Substitutions in a minibinder against a Deferribacter integrase domain

The target is the integrase SAM-like N-terminal domain-containing protein from Deferribacter.

Target sequence: MGLYEQFTRQYDITGSNSTVKQNERFLKKYFFPYLEEKFKLKDITKLNQNMLNSFYHHILKLVRKGEMKKSSGKKCLYAVKKFIRVFNRMHRTDLTEYNVPAFLATVEGKKNIKVTEEEYKNIKKWRELNNGKVPSPDEINK

Starting binder sequence: SLDEMFGEFMSVVNKYGSQKAIELAFEIMLILDELEEKGREKLAEDIMSIIIEAAKENKGNIEEILEHILEMLRSN

Folding the sequences together gives this model.
């Protein structure tokens, strides 16, 4: 029995408006297949934070690459957020409901990000000097 | 793998960080994805290893640590 079928049987969300139906389409098309393929998840109640984070990261990557429209990513992540709210209530869990607009904004800030050989040397040297600790602001600005 | 390291990283961030730390973590992961896509997988893994160690060492200051890492990664 697939995750979508488990969802419809266990999560009787009583709401017949178009928003509920739209959310179900995104969960069926994107979220549940991803969990089944990536994590081999067979029992919906075993959904955990790592799987959720992985899905959010996946959607952000698709939007960044232009393989998914930002508007579709937004609808998809909102559908997941609403599902997680119900999941948490039903199972008394505390999976994080992420801020969808803030998440999508992270995609747009990457335009000029580059790591050069000099930056790599600085990171390696920093690790050697600080035993893996990140330098303080004063150390960075020197 | 980078995916496995991302899982370890987010485990620390979810346990000890705020919503802001989570957002910064995803920004960092998207930068490292670009390195991997450009064939710089070893560099991305080395950077991620350092970030994970720093986060584990600075659980009370994760937001500040991730902000500094992001600034360093963005500087050219």

All structures and outcomes here come from a prediction model rather than measurement, and real binding may differ.

The first candidate carried E23L, E27Q, E37D and A54M, and came out far behind the starting binder, its parent, in the prediction. In the parent, E23 lay against the target's A102 and F103, E27 grazed T106, E37 formed a salt bridge with K65, and A54 touched V134. The model could not place the candidate reliably, so there were no new contacts to single out a cause.

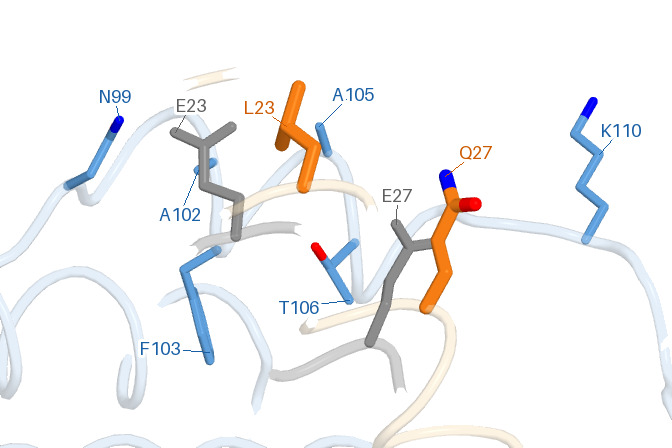
Binder substitutions E23L and E27Q near target A102, F103 and T106, with old side chains gray, new ones orange and target residues blue. Only one of the repeated predictions is pictured each time, with dashes for its possible hydrogen bonds; only those that persist from model to model count as bonds in the text.

L43Y with I69V was predicted to bind about as well as the parent, which was retained. On helix 3, the tyrosine kept leucine's contact with the target's Y120 but lost V115. The binder shifted, and on helix 4 both the shorter V69 and the unchanged I65 lost the target's V134, at no evident net cost.

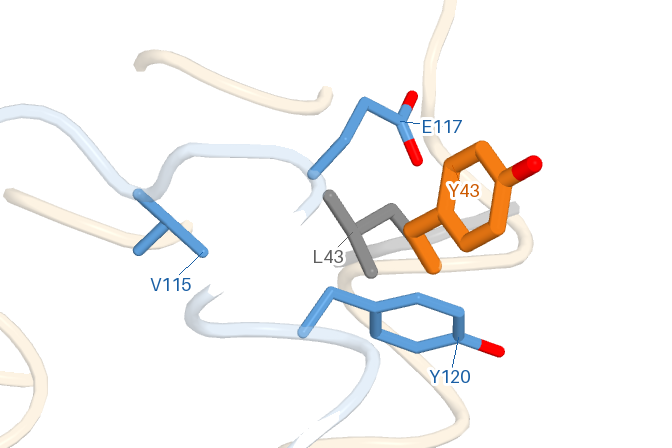
L43Y beside target V115, E117 and Y120.

The helix 4 pair H68Q and R74E was computed to be unfavorable. Position 68 traded contact with the target's P137 and I140 for a hydrogen bond to W126, while position 74 left I113 for a salt bridge with K110. The binder's D46 also lost its hydrogen bond to Y120, and its A54 and I65 came away from V134. These losses may have outweighed the new polar pairings.

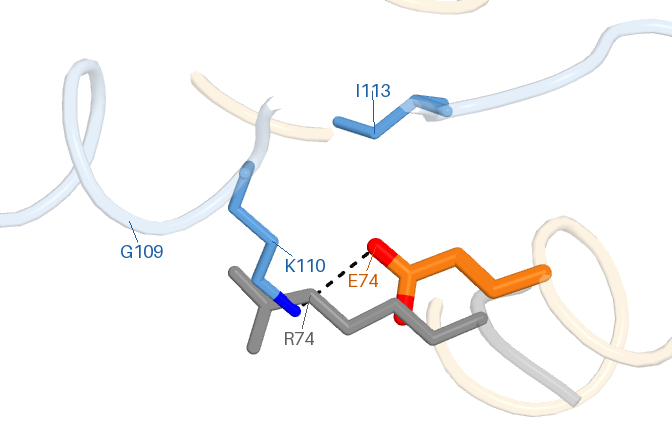
R74E near target G109, K110 and I113.

Combining L43I and E64L left the prediction essentially level, and the parent stayed. Isoleucine held the target's Y120 but not V115. On helix 4, L64 settled against the target's P137 and I140, where glutamate had only brushed P137. A hydrophobic gain may have offset a hydrophobic loss, or neither mattered much.

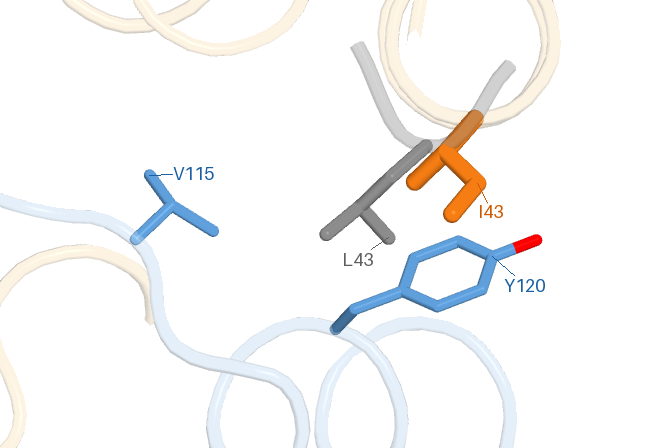
L43I beside target V115 and Y120.

With N14L and I22M, the binder was predicted to bind far worse. N14, on helix 1, had touched the target's Q49 and hydrogen-bonded to N53 and Y98, while I22, on helix 2, rested on Y98 and F103. No dependable binding mode emerged. A leucine side chain cannot make asparagine's hydrogen bonds, a plausible cost, though methionine could also have contributed.

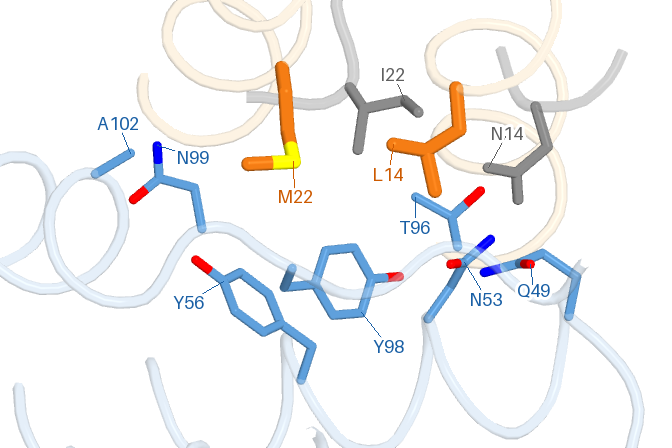
N14L and I22M near target Q49, N53 and Y98.

A candidate bearing E27M, L30K, E37I and H68Y came out far behind in the prediction. Its placement was uncertain, leaving only the old contacts as clues. L30, on helix 2, had nestled among the target's L60, K61 and R64, where another positive charge would probably be unwelcome. Isoleucine could not reproduce E37's salt bridge to the target's K65, and the residues near T106 and P137 had changed too.

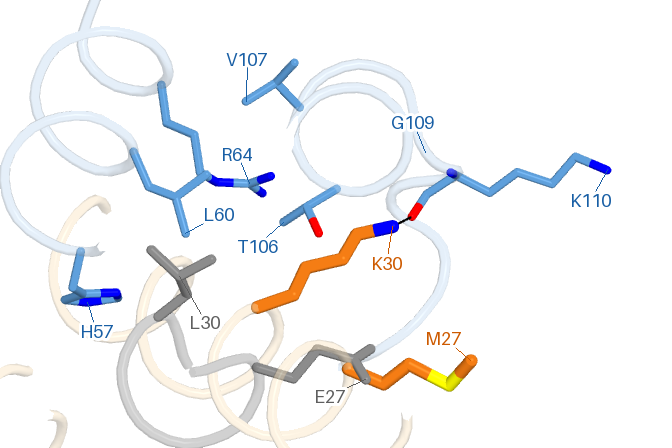
L30K and E27M near target L60, R64 and T106.

I22A and E34I, both on helix 2, were computed to be strongly unfavorable, with no trustworthy complex. Alanine removed most of the side chain that had met the target's Y98 and F103. E34 had only skimmed the target's R64, K110 and I113, but its charge may have suited those basic surroundings.

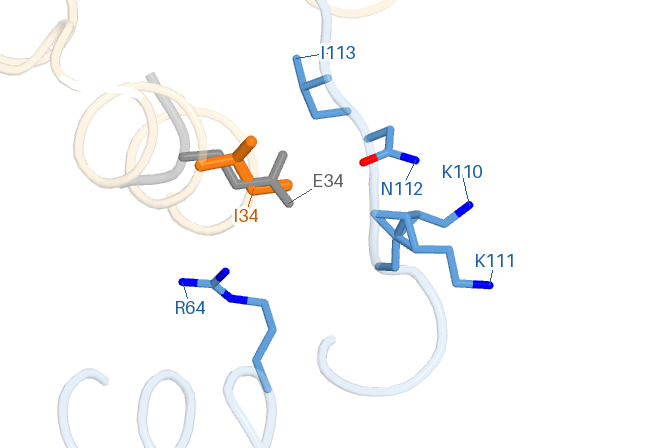
E34I near target R64, K110 and I113.

The candidate with I50E and R74E was predicted to bind better and became the parent. I50, on helix 3, had lain against the target's I123, W126 and R127. Glutamate instead ran alongside Y120 and K124 and formed a salt bridge with R127. E74 kept arginine's contact with the target's I113 and paired with K110, as did the binder's E27. Matching acids to basic patches probably helped, although R74E had also appeared in an unfavorable pair and was not sufficient there.

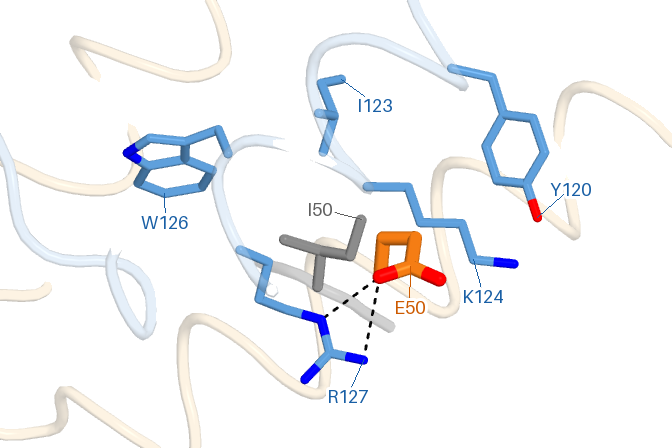
I50E among target Y120, K124 and R127.

Q19E, F26H, A54M and N61Q together came out ahead in the prediction, and all were carried forward. F26, on helix 2, had spread across the target's N53, Y56, H57, L60 and F103. Histidine covered less but hydrogen-bonded to H57, and the binder's E23 gained a hydrogen bond to Y56. M54 touched the target's W126 and R127, as alanine had in this parent. The loop residue Q61 newly reached the target's V134, while E19 stayed peripheral. The polar pairings along helix 2 are a plausible explanation, but no substitution was isolated.

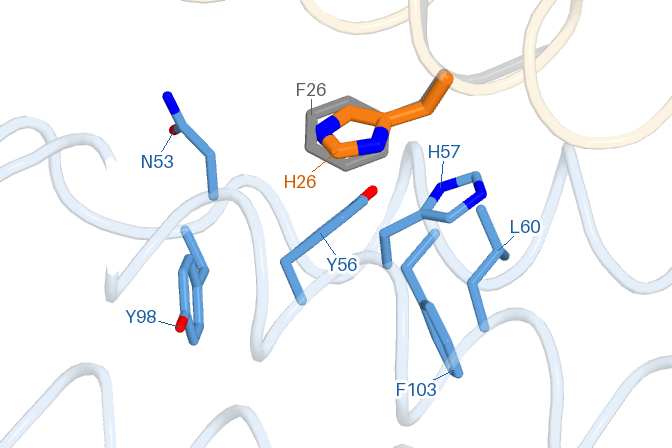
F26H beside target Y56, H57 and L60.

For E23L, L30I, I31V and R40L, the computed result was very unfavorable. L23 touched the target's A102, F103 and T106 but could not hydrogen-bond to Y56. In the loop, L40 gave up the salt bridge to the target's E117. I30 exchanged the target's K61 for R64, V31 still met I113, and the binder's H26 lost its hydrogen bond to H57. Extra greasy contact apparently did not replace the polar pairings.

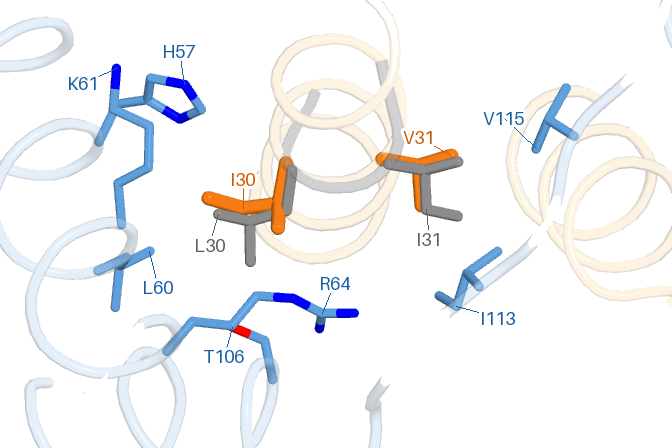
L30I and I31V near target H57, L60, R64 and I113.

The set E23P, L30I, E50L and I65L was predicted to bind worse. Proline kept the target's A102 but lost the Y56 hydrogen bond, and it can also strain a helix. L50 added the target's I123 but surrendered its salt bridge to R127, which the binder's E53 took up. I30 added the target's R64, and L65 kept the same neighbors. The binder's H26 again lost its hydrogen bond, so a disturbed helix 2 may have contributed.

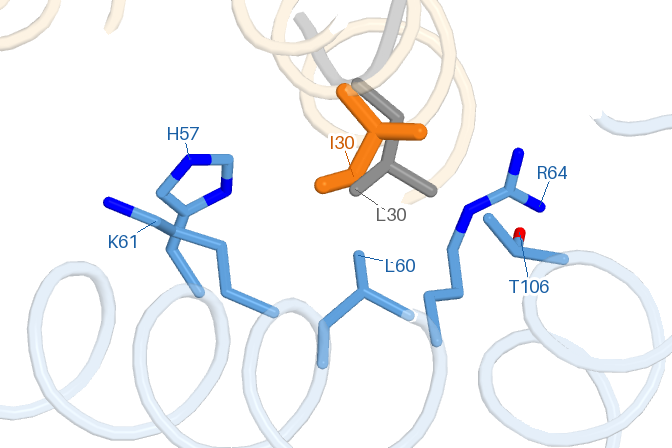
L30I near target H57, L60, K61 and R64.

D3E and G7E, on helix 1, were computed to be favorable, making this candidate the parent. E3 preserved the salt bridge to the target's K38. Glycine had scarcely reached the target's N50, whereas E7 leaned against it and formed a hydrogen bond. Farther away, the binder's E74 gained a backbone hydrogen bond to K110. The N50 contact is a likely contributor, and glutamate also favors a helix more than either residue it replaced.

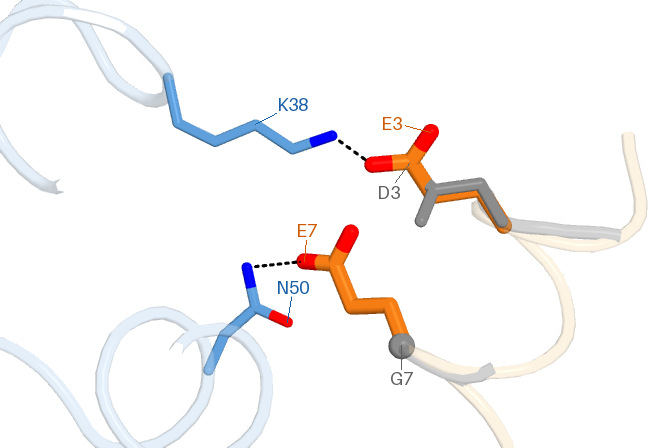
D3E and G7E beside target K38 and N50.

Introducing I69V and M72L on helix 4 put the candidate behind in the prediction. V69 kept the target's W126 but lost I123, and L72 kept both but lost N122. The binder's E74 also lost its backbone hydrogen bond to K110. Shorter side chains may have loosened this patch. I69V had been tolerated earlier, but in a parent where I69 touched the target's V134 instead.

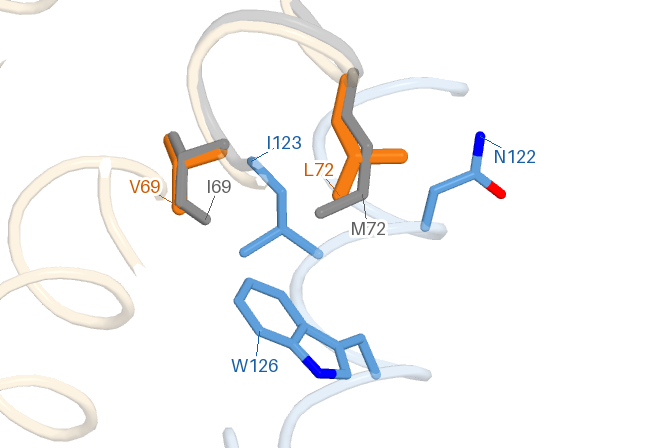
M72L and I69V against target N122, I123 and W126.

E7S, L43F, Q61W and I69T gave a candidate predicted to bind much worse. S7 retained the hydrogen bond to the target's N50 without the wider contact, and W61 still touched V134. F43 moved from the target's T116 and E117 toward V115, and the binder's R40 lost its salt bridge to E117. The small, polar T69 lost the target's I123 and only grazed W126. The damage may have been spread over several sites.

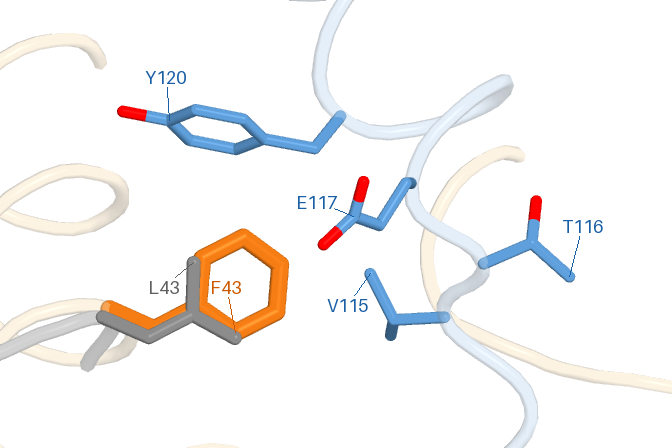
L43F near target V115, T116, E117 and Y120.

The prediction placed E23V with L43Y behind the parent. Valine touched the target's A102 but could not hydrogen-bond to Y56. Y43 hydrogen-bonded to the target's E117 while leaving T116 and Y120. The binder's R40 lost its salt bridge to E117, and its E50 came away from Y120 and K124. Since L43Y had been tolerated in the starting binder, the cost may lie with valine or with tyrosine's fit in this parent.

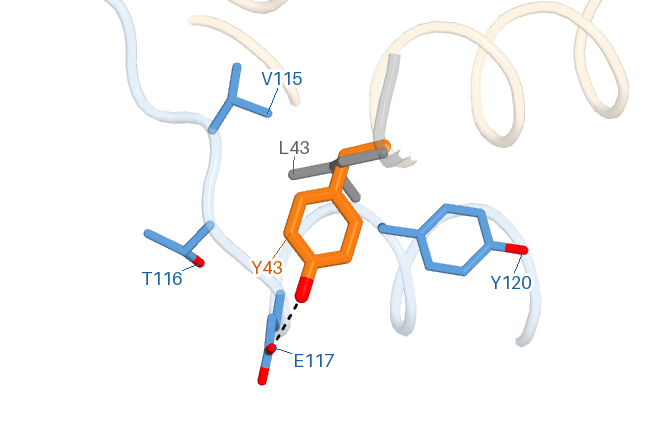
L43Y near target T116, E117 and Y120.

M10T paired with E27L was computed to be highly unfavorable. On helix 1, M10 had rested on the target's N53, which threonine hardly reached. L27 stayed against the target's T106 but lost glutamate's hydrogen bond. The binder's F6 also left H57 and its E7 left N50, suggesting that helix 1 had loosened despite some new contacts along helix 2.

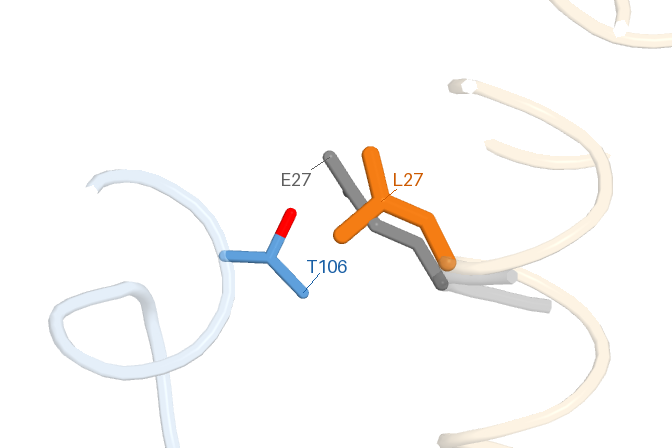
E27L beside target T106.

The best design overall carried D3E, G7E, Q19E, F26H, I50E, A54M, N61Q and R74E. It was predicted to bind far better than the starting binder, with a confidently modelled interface.

Final binder sequence: SLEEMFEEFMSVVNKYGSEKAIELAHEIMLILDELEEKGREKLAEDIMSEIIEMAKENKGQIEEILEHILEMLESN

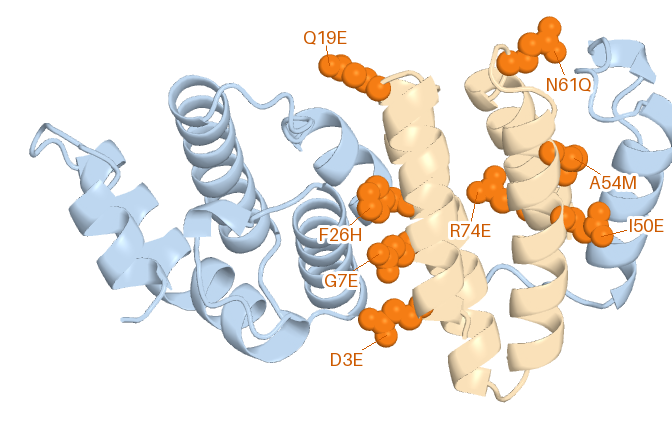
The final complex, with the target pale blue, the binder pale orange and side chains that differ from the start shown as orange spheres.

Against this target, the predictions favor hydrophobic contacts surrounded by well-matched polar ones, though substitutions always came in groups and individual preferences remain inferences. On helix 1, they favor glutamates at 3 and 7 for the target's K38 and N50, with M10 and N14 against its N53. On helix 2, the binder's E23, H26 and E27 supply hydrogen bonds to the target's Y56, H57 and T106, while leucine at 30 covers L60.

The favored charge pairs join the binder's E37, R40, E50 and E74 to the target's K65, E117, R127 and K110 region. The target's I123 and W126 appear to want substantial hydrophobic side chains, such as the binder's I69 and M72, and leucine at 43 suits its Y120. The predictions discourage replacing the binder's N14, E23, E27 or R40 with nonpolar residues, putting lysine at 30, or trimming the side chains at 10, 22 and 72.